Student: The target is the coenzyme PQQ synthesis protein D, PqqD, from Nocardia: MTPKQLADISVALQPHAVCRRTTSGLTMLFDRAKGVMYELNESASAIVELLSTDPMPVGQIVDTLCAQFEAPSEEIAADVQVFVDDFLEAGMLKTS

The starting nanobody is: EVQLVESGGGLVQAGGSLRLSCVASGIIDKNSNMAWYRQPPGNERDWVATIKAIAKAYADSVKGRFTVSRDNAKNTLYLQMNSLEPEDTATYYCWDYANDIWGQGTLVTVSS

Predicted complex (target, then binder):
Amino acid sequence: MTPKQLADISVALQPHAVCRRTTSGLTMLFDRAKGVMYELNESASAIVELLSTDPMPVGQIVDTLCAQFEAPSEEIAADVQVFVDDFLEAGMLKTS
Amino acid sequence: EVQLVESGGGLVQAGGSLRLSCVASGIIDKNSNMAWYRQPPGNERDWVATIKAIAKAYADSVKGRFTVSRDNAKNTLYLQMNSLEPEDTATYYCWDYANDIWGQGTLVTVSS
Repeated sequence: MTPKQLADISVALQPHAVCRRTTSGLTMLFDRAKGVMYELNESASAIVELLSTDPMPVGQIVDTLCAQFEAPSEEIAADVQVFVDDFLEAGMLKTS
Repeated sequence: EVQLVESGGGLVQAGGSLRLSCVASGIIDKNSNMAWYRQPPGNERDWVATIKAIAKAYADSVKGRFTVSRDNAKNTLYLQMNSLEPEDTATYYCWDYANDIWGQGTLVTVSS
């Protein structure tokens, strides 16, 4: 699935996905249903922070991160795509 | 063709530390999911930790004590095990999700 195919799809955290931010600025994500703890990297932490309040279209997630991180937009889009694919499969995200 | 070889197991006293290595031969995608499992004597194989491109995942029983990492230049997956307990005694296996391939395992024995 390409970033363009995902751009208009909105995603949200599942209710059982609990997040906690560390003092280092990274996020731990807990799956209370399966008893799994995820230690997120910098880009995944930023995505979870954006999703913590409301669902967001994937394209908007990419655009928002591009404004914040000053990284090449293609790298940011790839990171968002990996995040969305992984955590939809893991049951931590839903489409809305 | 990919093969996985674990090493670094041994006998250690409770409270001690070990670092396991899993060296991959062949082509490994730097973004592939790889995992550590363990099989205690007489029991089934249990999931321990997974490393992904964007996250590391840990079972509750090892969080805070074990750290998974990888060195893509060396095609090596690591498991740093701290504060070891006798209940951590097991044969530890690495697993590559993409190829569904297991290593042969390395034995860790934690004595009290």

Tutor: Every structure and every effect on binding that we discuss is computed, and none is measured in an experiment.

Student: Numbering sequentially along each chain, the first mutant is Tyr58Arg, in the nanobody's CDR2. Tyr58 rests against the target's Met37 and shares a backbone hydrogen bond with it. What happens?

Tutor: It is predicted to bind far more weakly than the starting design, which remains our baseline. No reliable bound structure emerges. A flexible, charged arginine may be a poor replacement for a flat ring lying against methionine.

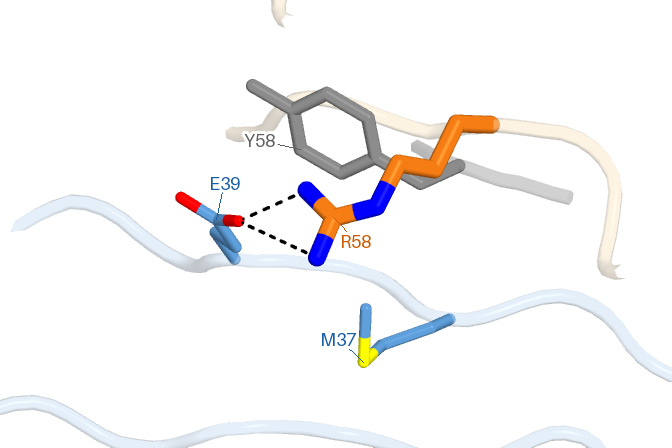
Tyr58Arg beside the target's Met37 and Glu39, with the old side chain in gray, the new one in orange and target residues in blue. Each close-up shows one of several predicted models, with close polar atoms joined by dashes; the text counts only contacts that most of the models share.

Student: What about Tyr58Leu, which puts a hydrophobic side chain at the same contact with Met37?

Tutor: That also scores far below the baseline, and the model again cannot place the nanobody with confidence. Hydrophobicity alone seems insufficient, so the shape of the ring probably matters. Tyr58 stays.

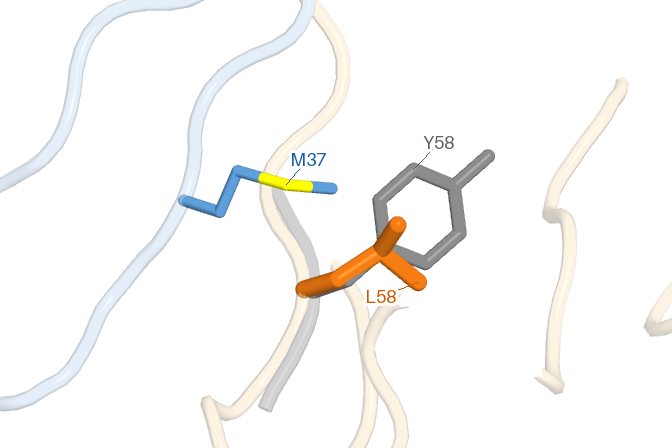
Tyr58Leu next to the target's Met37.

Student: Ile54, also in CDR2, makes a backbone hydrogen bond with the target's Asn41 and packs against Asn41, Ala44, Val82 and Phe87. How does Ile54Phe fare?

Tutor: It is predicted to bind more tightly and becomes the baseline. Phe54 keeps the backbone bond and lies against the target's helical residues Ala44, Val82, Phe83, Asp86 and Phe87. The larger ring probably fills this mostly nonpolar site better. The nanobody's Lys52 also gains a salt bridge to Asp86, which may contribute.

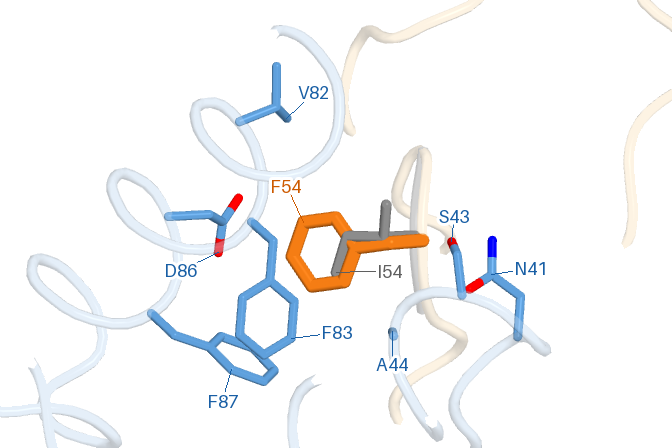
Ile54Phe among target residues including Asn41, Val82, Phe83, Asp86 and Phe87.

Student: Asn99, in CDR3, has no lasting contact with the target. What does Asn99Arg do?

Tutor: The mutant is expected to be a weaker binder, so it is dropped. Arginine finds no steady partner either, and the contacts leave the loss unexplained.

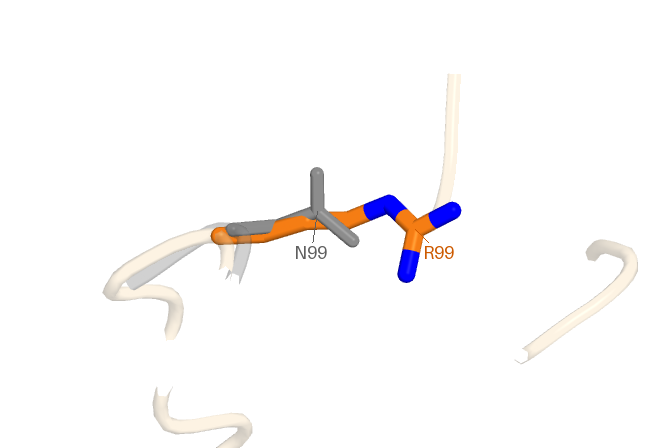
Asn99Arg, with no target residue near enough to be drawn.

Student: Next is Lys52Met, in CDR2. Lys52 packs against the target's Asp86 and forms that salt bridge with it.

Tutor: This substitution is predicted to be damaging, and the baseline keeps its lysine. Met52 contacts the target's Tyr38, Asp86 and Phe87, but the salt bridge is gone. The nanobody's Phe54 also shifts from Ala44, Asp86 and Phe87 toward Asn41 and Asp79. The two side chains may be competing for the same patch.

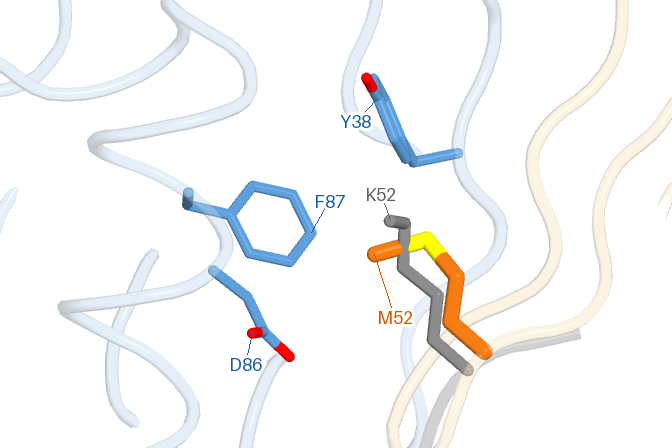
Lys52Met with the target's Tyr38, Asp86 and Phe87.

Student: And Ala53Gln+Phe54Gln? Ala53 only grazes the target's Asn41, while Phe54 bonds to the Asn41 backbone and sits against Ala44, Val82, Phe83, Asp86 and Phe87.

Tutor: The pair scores above the baseline and is carried forward. Gln53 just brushes Asn41 and Val82. Gln54 keeps the backbone bond, packs against Asn41, Val82 and Phe83, and adds hydrogen bonds to the target's backbone at Asp79 and Phe83. A slender side chain with a polar tip may satisfy groups that a phenyl ring can only cover. The substitutions arrive together, though, so neither can take the credit alone.

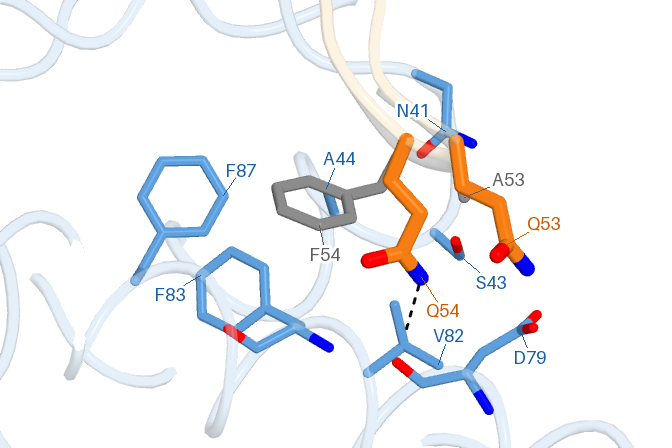
Ala53Gln+Phe54Gln near target residues including Asn41, Asp79, Val82 and Phe83.

Student: Tyr97, in CDR3, makes no steady contact with the target. What comes of Tyr97Lys?

Tutor: It is predicted to be advantageous, so Lys97 joins the baseline. The lysine only just reaches the target's Glu89. Attraction between their opposite charges is a plausible reason, although the contact is faint in this structure.

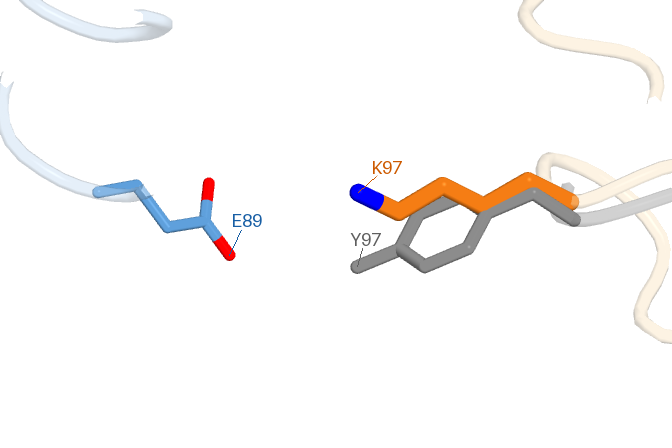
Tyr97Lys near the target's Glu89.

Student: Now Gln53Trp+Lys97Tyr. In the baseline, Gln53 lightly touches the target's Asn41, Asp79 and Val82, and Lys97 grazes Glu89.

Tutor: This mutant is expected to be a much weaker binder, and neither substitution is kept. Trp53 makes a hydrogen bond to Asn41 through its backbone, Tyr97 holds on to nothing, and the nanobody's Gln54 loses its packing against Val82. The bulky indole may disturb the loop, and the positive charge near Glu89 is gone, but this mutant cannot separate those effects.

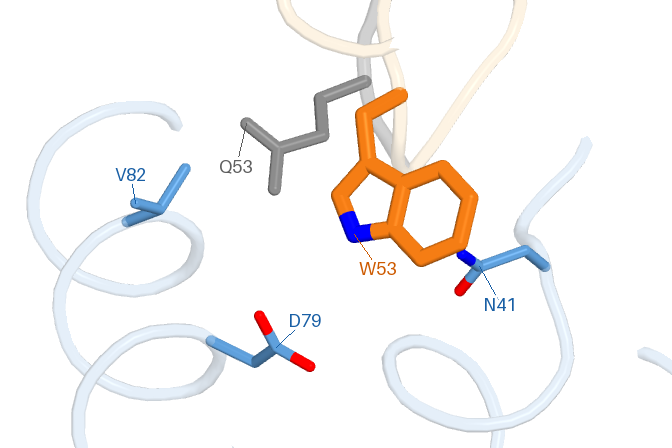
Gln53Trp, one substitution of the pair, with the target's Asn41, Asp79 and Val82.

Student: What about Asn99Arg on the present baseline? Asn99 still has no steady partner on the target.

Tutor: This time it is predicted to be tolerated, scoring about level with the baseline, and it is not adopted. Arg99 again makes no lasting contact, and nothing at the interface explains the difference from before. Extra positive charge at this position brings no predicted gain in either background.

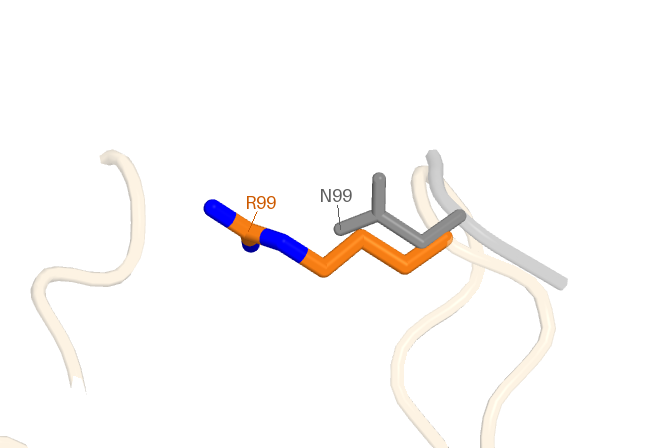
Asn99Arg, with no target residue within drawing range.

Student: Lys56, in CDR2, is hydrogen-bonded to the target's Glu39, backbone to backbone. Does Lys56Arg change anything?

Tutor: The mutant scores about the same as the baseline, so Lys56 remains. Arginine preserves both the backbone bond and the charge. A contact made by the main chain is probably indifferent to so conservative a swap.

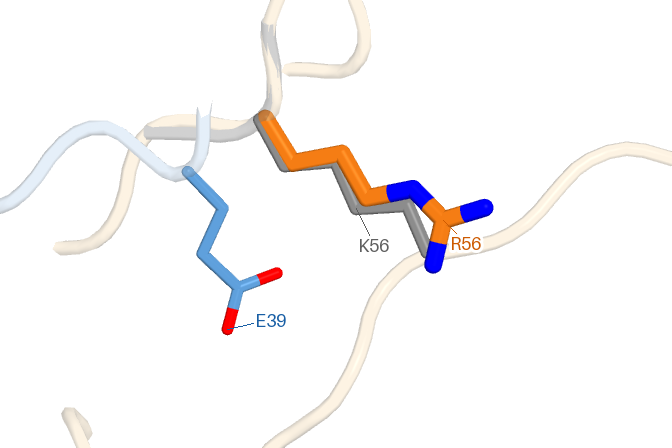
Lys56Arg alongside the target's Glu39.

Student: Its neighbor Ala57 packs against the target's Tyr38. How does Ala57Ser do?

Tutor: It is predicted to bind much more weakly, and the alanine stays. Ser57 still touches Tyr38. Elsewhere in the nanobody, Gln53 gains a hydrogen bond to the target's Asp79, while Gln54 loses contact with Val82. A hydroxyl may be costly to bury against the ring without a bonding partner, though these small changes hardly account for so large a drop.

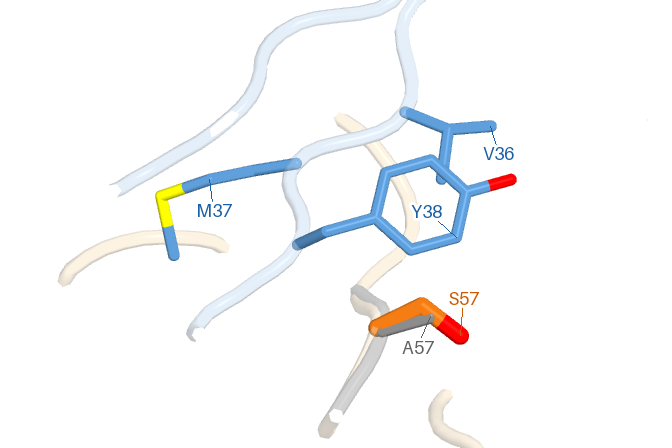
Ala57Ser beside the target's Val36, Met37 and Tyr38.

Student: Lys52Met comes up again, now with glutamines at 53 and 54. Lys52 still forms its salt bridge with the target's Asp86.

Tutor: In this setting it is predicted to bind more tightly, and it becomes the baseline. Met52 lies against the target's Tyr38, Asp86 and Phe87, as before. Now, however, the nanobody's Gln53 gains packing against Val82, and Gln54 gains a hydrogen bond to Ser43. With no ring at 54, methionine can probably take the aromatic patch without displacing a neighbor, which would repay the lost salt bridge.

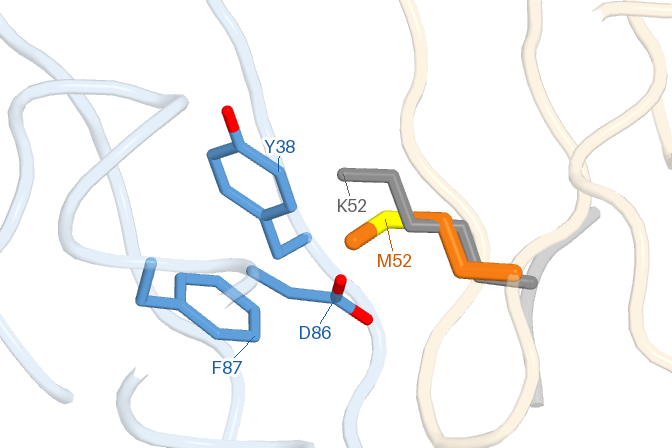
Lys52Met against the target's Tyr38, Asp86 and Phe87.

Student: Then Ala59Ile+Lys97Ile. Ala59, in CDR2, has only a glancing contact with the target's Gly35, and Lys97 by now forms a salt bridge with Glu89.

Tutor: Together they score below the baseline and are set aside. Ile59 still only skims Gly35, and Ile97 has no steady contact. Losing the salt bridge is a likely cost, but a share from position 59 cannot be excluded.

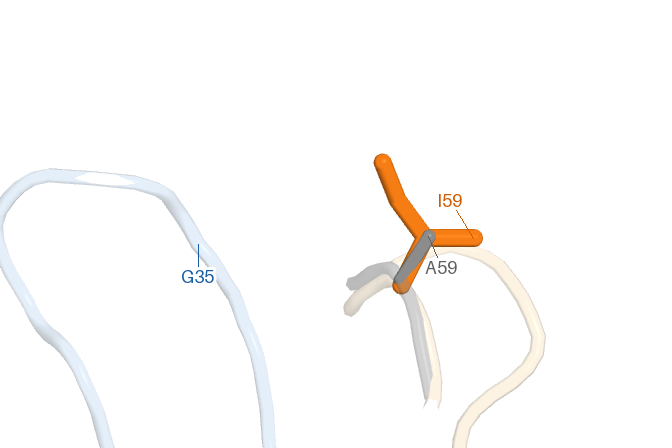
Ala59Ile, one substitution of the pair, near the target's Gly35.

Student: What does Tyr58Trp give? Tyr58 currently packs against the target's Met37 and Glu39, besides its backbone bond to Met37.

Tutor: It is expected to be a weaker binder, so tyrosine is retained. Trp58 keeps those contacts and also reaches the target's Met28, so touching more residues is no guarantee of a gain. The penalty is milder than those of arginine and leucine in the starting design, which suggests that the site favors an aromatic ring, preferably of tyrosine's size.

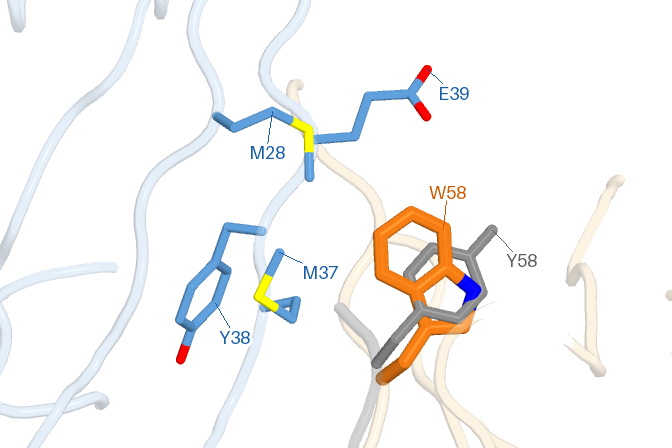
Tyr58Trp with the target's Met28, Met37, Tyr38 and Glu39.

Student: And Lys97Tyr by itself, replacing the lysine that pairs with the target's Glu89?

Tutor: That is predicted to be damaging, and Lys97 stays. Tyrosine makes only marginal contact with Glu89 and cannot form a salt bridge. Since this is the only substitution, it supports the idea that the positive charge is what helps here.

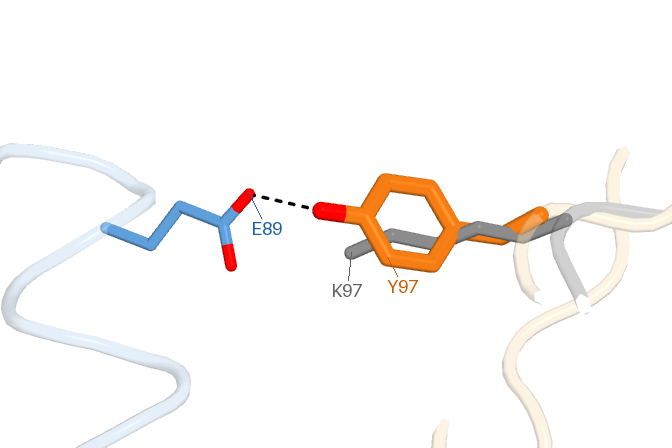
Lys97Tyr close to the target's Glu89.

Student: Consider Gln54Tyr. Gln54 packs against the target's Asn41 and Phe83, and hydrogen-bonds to Ser43 and to the backbone at Asn41, Asp79 and Phe83.

Tutor: The mutant scores far below the baseline, which is unchanged. Tyr54 keeps the Asn41 backbone bond, lies against Val82, Phe83, Asp86 and Phe87, and hydrogen-bonds to Asp86, but glutamine's other bonds disappear. The nanobody's Met52 loses contact with Asp86, and Gln53 trades its packing on Val82 for a bond to Asp79. Phenylalanine improved on isoleucine while 52 was lysine, so a ring is not unsuitable in itself. Here it probably crowds Met52 as well as giving up the polar network.

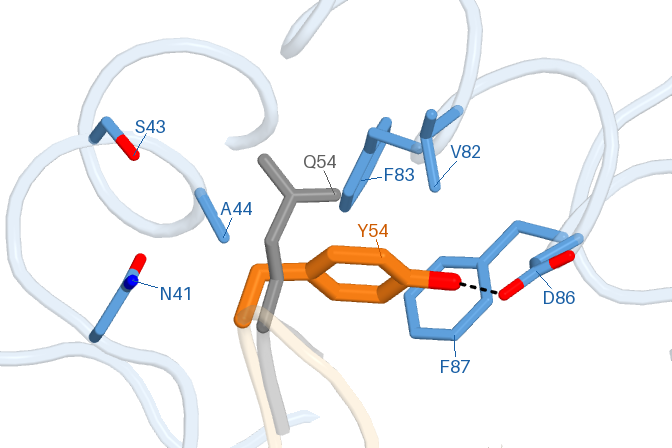
Gln54Tyr among target residues including Asn41, Ser43, Phe83, Asp86 and Phe87.

Student: Ala55, in CDR2, rests against the target's Leu40. What about Ala55Leu?

Tutor: It is predicted to bind far more weakly and is not kept. Leu55 leaves Leu40 for the target's Tyr38, Asp86 and Phe87, and the nanobody's Met52 loses its hold on both rings. Gln54 swaps its bond to the Phe83 backbone for one to Asp86, and the nanobody's Asn33 gains a bond to Glu89. Leucine seems to intrude on space that methionine already fills well.

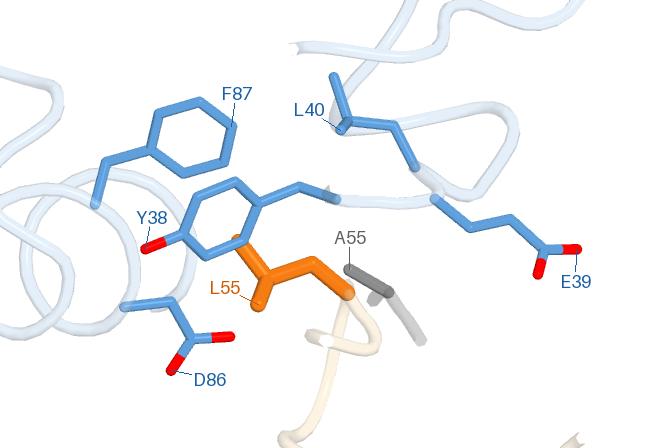
Ala55Leu with the target's Tyr38, Glu39, Leu40, Asp86 and Phe87.

Student: Which design comes out best overall?

Tutor: The one carrying Lys52Met+Ala53Gln+Phe54Gln+Tyr97Lys, where Phe54 had itself replaced the original isoleucine. It is predicted to bind far more tightly than the starting nanobody, and its interface is modelled with confidence. Its sequence is: EVQLVESGGGLVQAGGSLRLSCVASGIIDKNSNMAWYRQPPGNERDWVATIMQQAKAYADSVKGRFTVSRDNAKNTLYLQMNSLEPEDTATYYCWDKANDIWGQGTLVTVSS

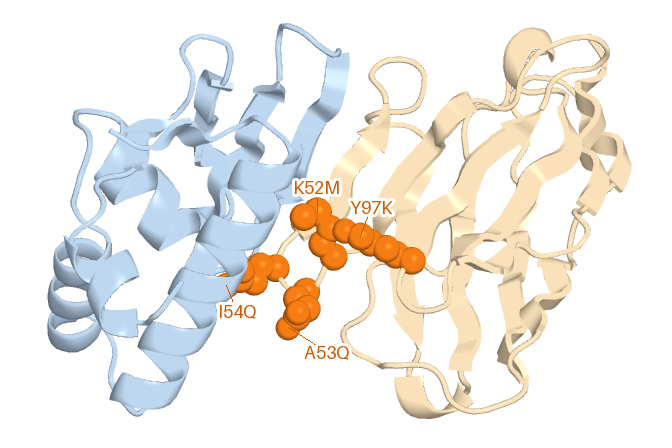
The whole final complex, with the target in pale blue, the nanobody in pale orange and the side chains that differ from the start as orange spheres.

Student: So what does this target want from a binder?

Tutor: The predictions favor an interface carried mainly by CDR2. Nanobody residues 54, 56, 58 and 60 make backbone hydrogen bonds with the target's Asn41, Glu39, Met37 and Gly35. Framework residues Trp47 and Lys63 rest against Val36 and Met37, though neither is varied here. Along this stretch, the preferred side chains are tyrosine at 58, lying on Met37, and small alanines at 55 and 57, against Leu40 and Tyr38. Lysine and arginine serve about equally at 56.

Toward the target's helices, the favored combination is methionine at 52 on Tyr38 and Phe87, glutamine at 53 against Val82, and glutamine at 54 bonding to Ser43 and the backbone of Asp79 and Phe83. In CDR3, lysine at 97 is favored for its charge opposite Glu89.

The predictions argue against replacing Tyr58, adding a hydroxyl at 57 or removing the charge at 97, and arginine at 99 offers nothing. They also discourage crowding the patch around the target's Phe87: with methionine at 52, avoid a ring at 54 or a leucine at 55.